Student: Which surface of the target does this nanobody cover?

Tutor: The target is a metal-binding protein from Cyanobacteriota, and the nanobody sits across two helical stretches and their adjoining loops, where hydrophobic side chains lie beside acidic ones. All structures and binding outcomes here are computed, and none has been measured.

Student: I have these sequences, each numbered sequentially rather than by an antibody scheme.

Target: MAQHVLIVCEACGSDKKTPGDTPGKRLMRQLQVLHQQWPRRAELDLETTGCLCVCDRPCAIAFVGTHKPSFLFGDLSPETSAEDLLIAAELYLDKADGMVPAYDLPLPLRSRRIARIPAAP

Starting binder: QVQLQESGGGTVQPGGSLKLSCSAAPEISVEIRNVGWFRQAPGQEREFVAGIFVRLGATYYADSVKGRFTISRDNAMNAVYLQMNSVKAEDTAVYYCAASKTPSSLGREEGYAYWGQGTQVTVSS

A model of the two together, with the target as the first chain:
Amino acid sequence: MAQHVLIVCEACGSDKKTPGDTPGKRLMRQLQVLHQQWPRRAELDLETTGCLCVCDRPCAIAFVGTHKPSFLFGDLSPETSAEDLLIAAELYLDKADGMVPAYDLPLPLRSRRIARIPAAP
Amino acid sequence: QVQLQESGGGTVQPGGSLKLSCSAAPEISVEIRNVGWFRQAPGQEREFVAGIFVRLGATYYADSVKGRFTISRDNAMNAVYLQMNSVKAEDTAVYYCAASKTPSSLGREEGYAYWGQGTQVTVSS
Repeated sequence: MAQHVLIVCEACGSDKKTPGDTPGKRLMRQLQVLHQQWPRRAELDLETTGCLCVCDRPCAIAFVGTHKPSFLFGDLSPETSAEDLLIAAELYLDKADGMVPAYDLPLPLRSRRIARIPAAP
Repeated sequence: QVQLQESGGGTVQPGGSLKLSCSAAPEISVEIRNVGWFRQAPGQEREFVAGIFVRLGATYYADSVKGRFTISRDNAMNAVYLQMNSVKAEDTAVYYCAASKTPSSLGREEGYAYWGQGTQVTVSS
């Protein structure tokens, strides 16, 4: 099992006109396609969750890693974010302390990091 | 003004191997996020062969070449390669390298902004 996970909120951004195919589910499908062909796929699990408590800022995801701070991102496009999220994941994986400076993130993600949750003691 | 350059084409026997290369002019190489190989046989529409997200290393293949062809990148050489193994007569075509500055649907020609001139691959016994 990988010690790092990218968690995607599948419930956020639900629309009465398109129930069941949420923006988060669409983002997860694109992530799965890229992840399956990604050489580093064993280093990162993809997971879904029902809610990350940022329903006003879809799509939302979290990076979580052993002994690293967790990072919450929001306002992500379900159609265009998947590649940049895996690029950001590589940065997160490669930083021993998990601290990825905003300037190092892919340009579309730089303003989309909402929170840092310090690593558990 | 060719911004991508293919090389490595030629004649190969059925069952043989050939390695194609694609390199970019320096002024566009930092902008490139995705590279794909396409091919066009006489009398046919151009079709997707293989693609790579150059930063991630994620790869994608047309069903007709899966398991026989391998796309790869050498960051030190700033080049993308197509290793063609177990070639068949049906693989005879002009092979084109194509590149995109943005994420693309793998296999969609419209997503690729830069194209090479093509290199001929002929499979004959």

The binder's L56, in CDR2, rests against target W38, E83, L86 and I87. If I introduce L56S, does binding go down?

Tutor: Yes, it is predicted to drop, and no reliable pose emerges. Serine is probably too small and polar to cover that largely hydrophobic patch.

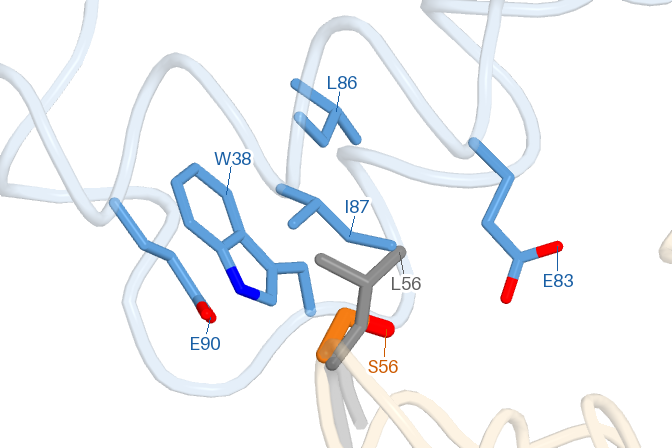
L56S overlaid on the earlier pose, with the old side chain gray, the new one orange, and target W38, E83, L86 and I87 blue. In every panel, a dashed line is a polar contact in that particular model; the text counts only contacts that most of the models share.

Student: Besides L56 on that patch, the binder has A58 against target Q37, and P103 in CDR3 grazing target E83. Does L56I+A58L+P103Q make it stick better?

Tutor: No, modelled binding gets worse. The binder's placement is uncertain, so contacts cannot show which mutation is responsible.

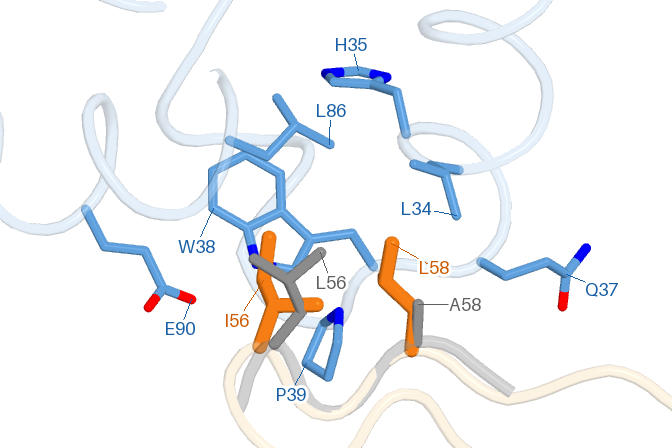
L56I and A58L overlaid on the earlier pose, near target L34, Q37, W38 and L86.

Student: Does A58Q alone, replacing the alanine against target Q37, leave binding unchanged?

Tutor: No, predicted binding goes down, with no dependable pose. A longer polar side chain may be hard to accommodate where a methyl group fits.

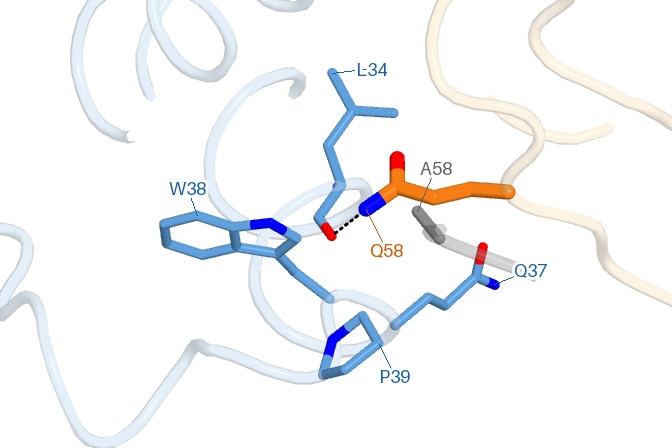
A58Q beside target L34, Q37, W38 and P39.

Student: In CDR1, R33 forms salt bridges with target E83 and D84. In CDR3, P103 grazes E83 and S104 has no steady partner. Tighter or looser after R33K+P103I+S104A?

Tutor: Looser, by prediction, and the binder finds no clear position. Lysine keeps the charge but lacks arginine's broad hydrogen-bonding group. That could matter, though the three mutations cannot be separated here.

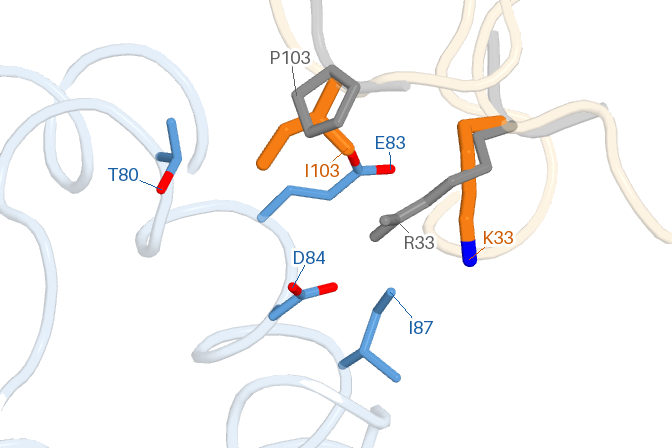
P103I and R33K overlaid on the earlier pose, near target T80, E83, D84 and I87.

Student: In CDR2, F53 lies against target L34 and E83, G57 brushes target Q37 and P39, and A58 meets Q37. How does binding shift with F53Y+G57Y+A58R?

Tutor: The estimate shifts downward, without a trustworthy pose. All three residues grow, so crowding is plausible. The starting design remains the current lead.

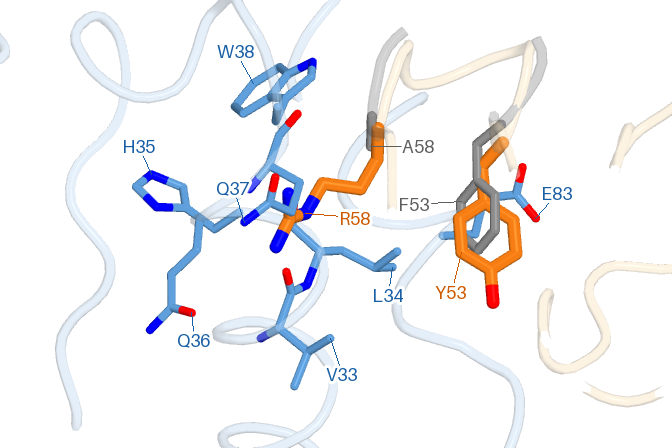
A58R and F53Y overlaid on the earlier pose, near target L34, Q37, W38 and E83.

Student: Back to L56, against target W38, E83, L86 and I87. After L56I alone, does binding fall?

Tutor: No, it is predicted to rise instead, and this variant becomes the current lead. I56 keeps W38, L86 and I87 but no longer contacts E83. Branching nearer the backbone may suit the patch's shape. It also suggests that A58L, P103Q or both spoil the earlier combination.

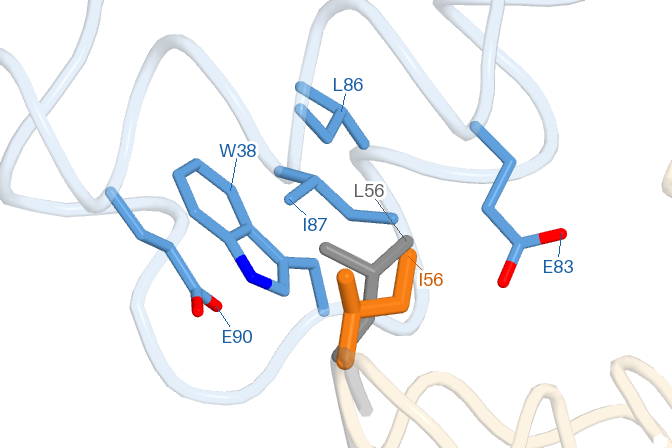
L56I among target W38, E83, L86 and I87.

Student: In this lead, R55 leans on target I87, T59 shares a backbone-to-backbone hydrogen bond with target Q37, and S104 skims target E79. If I introduce R55K+T59A+S104A, does binding go down?

Tutor: No, computed binding goes up, and all three join L56I in the current lead. K55 still leans on I87, A59 only grazes Q37, and A104 has no steady contact. These contacts do not explain the gain, and no single mutation can take the credit.

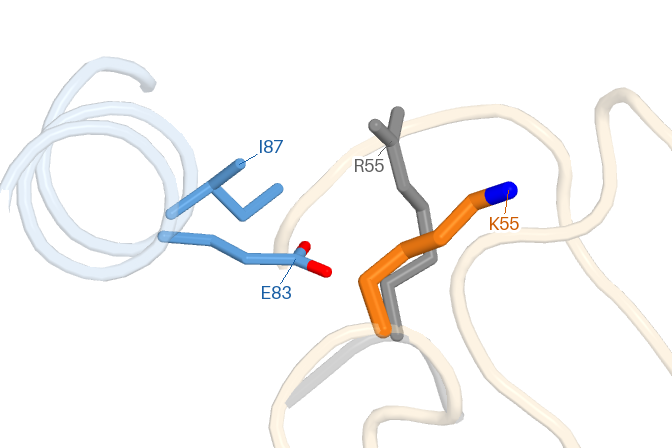
R55K beside target E83 and I87.

Student: F53 sits against target L34 and E83, G57 brushes target Q37 and P39, and P103 skims target T80 and E83. Does F53V+G57L+P103R improve binding?

Tutor: No, the prediction is far worse, with no convincing pose. Losing the aromatic ring, replacing a flexible glycine or adding a bulky charge could each contribute.

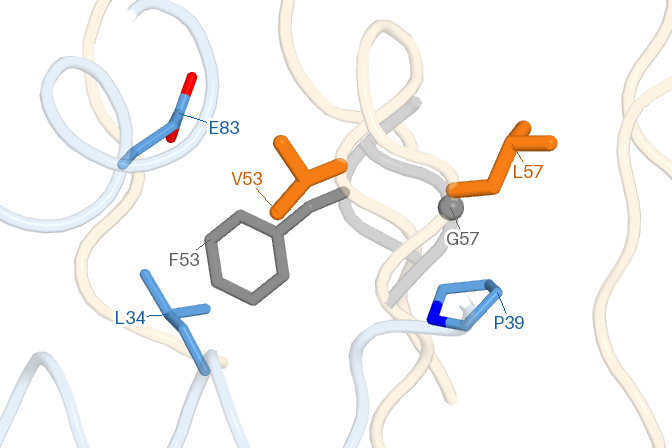
F53V and G57L near target L34, P39 and E83.

Student: R33 pairs with target E83 and D84, while A59 grazes target Q37 and P103 skims target T80 and E83. Does R33Q+A59T+P103I leave binding unchanged?

Tutor: No, expected binding falls sharply. Q33 hydrogen-bonds to the backbone of target E79, but both salt bridges disappear. T59 only grazes Q37, I103 settles against target V33 and L34, and binder K55 leaves target I87. Removing a positive charge beside acidic residues is a likely cost, though this variant does not isolate it.

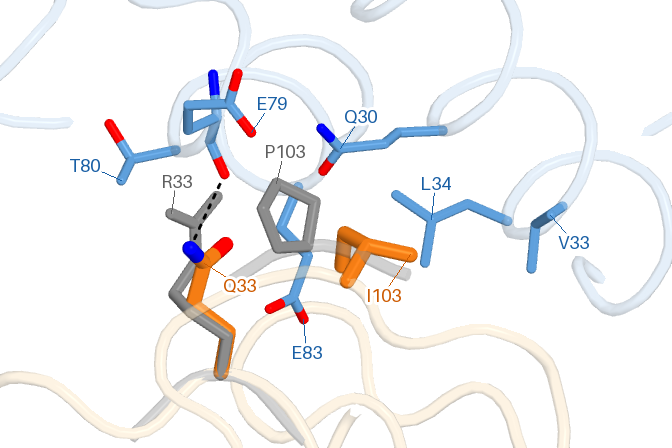
P103I and R33Q near target V33, L34, E79 and E83, with the old binder overlaid on the new pose.

Student: I56 nestles against target W38, L86 and I87. Tighter or looser after I56M?

Tutor: Much looser in the prediction, and no pose is reliable. Methionine is hydrophobic too, but longer, unbranched and more flexible, so this site seems to select for shape as well.

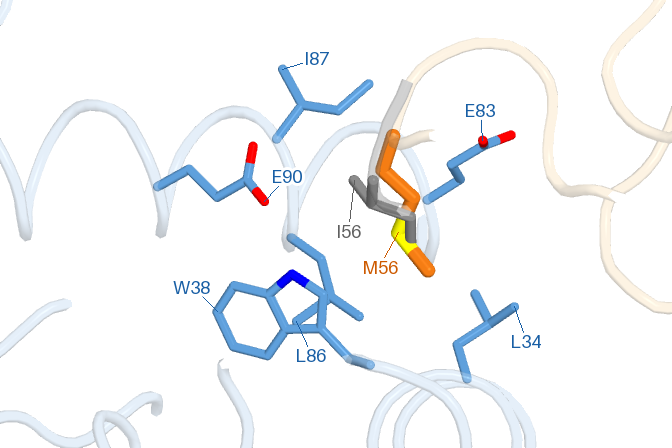
I56M among target L34, W38, L86 and I87.

Student: P103 has only light contact with target T80 and E83. How does binding shift, if at all, with P103I alone?

Tutor: Predicted binding shifts strongly upward, making this the current lead. I103 lies against target Q30, V33 and L34, and the pose moves. Binder R33 gains hydrogen bonds to target Q30 and the E79 backbone while losing its salt bridge to D84. Binder F53 trades target E83 for Q37, and K55 leaves target I87.

Isoleucine probably buries hydrophobic helix surface that proline does not reach. Both earlier variants containing P103I also replace R33, which suggests that accompanying mutations can mask its benefit.

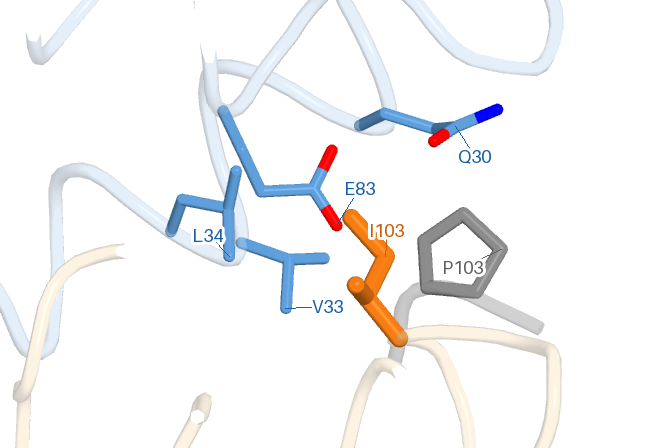
P103I near target Q30, V33, L34 and E83, with the old binder overlaid on the new pose.

Student: R33 now bonds to target Q30, the E79 backbone and E83, while the binder's V30 and V54 have no steady target contact. If I introduce V30G+R33K+V54L, does binding go down?

Tutor: Yes, modelled binding drops steeply, leaving no clear pose. Lysine may be unable to serve all of arginine's partners at once, though the other mutations could also disturb the loops.

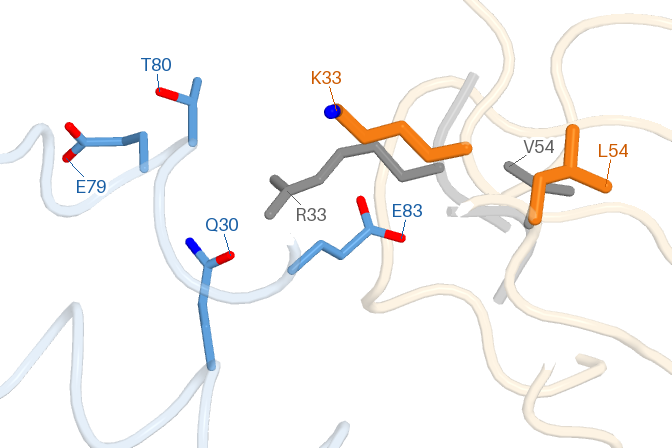
R33K and V54L with target Q30, E79, T80 and E83.

Student: S29 in CDR1 has no stable contact with the target. Does S29R make the binder stick better?

Tutor: No, it makes predicted binding worse. R29 finds no steady partner either, so the contacts leave the loss unexplained.

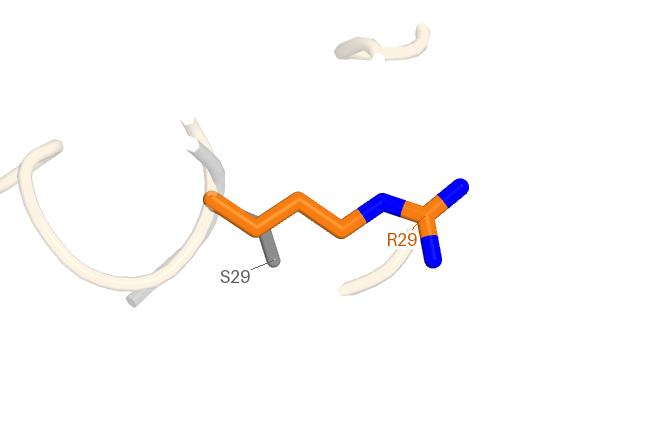
S29R, with no target residue close enough to be drawn.

Student: In the current lead's pose, I56 touches target L34, E83 and L86. Does going back with I56L leave binding unchanged?

Tutor: No, computed binding goes far down. L56 keeps those partners and adds target W38, and both it and binder K55 gain backbone hydrogen bonds with E83. However, binder A58 loses target Q37. Leucine may seat the loop less favorably, but the contacts alone do not account for so large a drop.

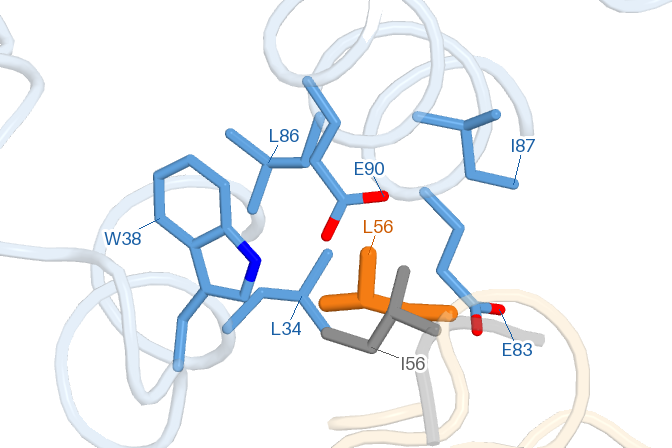
I56L among target L34, W38, E83 and L86.

Student: R33 holds target Q30, E79 and E83, I56 meets target L34, E83 and L86, and I103 covers target Q30, V33 and L34. After R33Y+I56P+I103P, does binding fall?

Tutor: Yes, it is predicted to fall a long way, with no credible pose. The variant removes the arginine's charge and both isoleucines, probably weakening several anchors together.

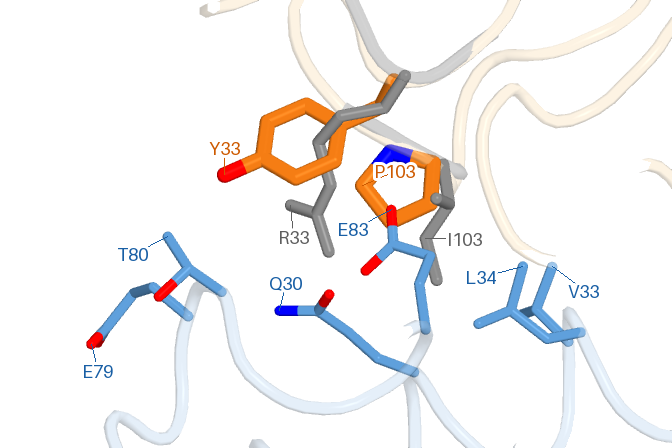
I103P and R33Y overlaid on the earlier pose, near target Q30, V33, L34, E79 and E83.

Student: Which design comes out best overall?

Tutor: The one carrying R55K+L56I+T59A+P103I+S104A. It is predicted to bind far better than the start, and its interface is modelled with confidence.

Final binder: QVQLQESGGGTVQPGGSLKLSCSAAPEISVEIRNVGWFRQAPGQEREFVAGIFVKIGAAYYADSVKGRFTISRDNAMNAVYLQMNSVKAEDTAVYYCAASKTIASLGREEGYAYWGQGTQVTVSS

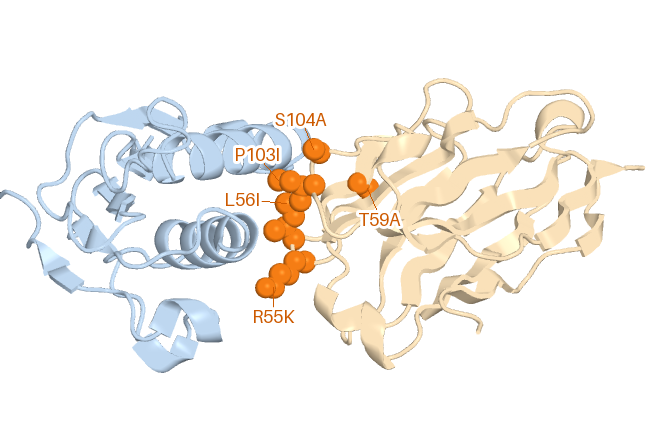
The whole final complex, with the target pale blue, the binder pale orange and the side chains that differ from the start as orange spheres.

Student: What does this target want from a binder?

Tutor: The predictions favor well-fitted hydrophobic side chains on its helices, with positive charge beside its acidic residues. The clearest evidence is for two isoleucines, each supported by a single mutation: I56 against target L34, E83 and L86, and I103 against target Q30, V33 and L34. Around them, binder F53 covers target V33, L34 and Q37, binder A58 and Y60 meet Q37, and binder L106 meets V33.

On the polar side, they favor R33, which forms a salt bridge with target E83 and hydrogen bonds to Q30 and the E79 backbone. Every variant replacing it fares worse, although each carries other mutations too. In the final model, binder K55 rests on target E83 and pairs with D84.

The predictions argue against serine, methionine or leucine at binder position 56, proline at 103 and arginine at 29. They also favor keeping A58 small and, on the weaker evidence of combined mutations, leaving F53 and G57 as they are.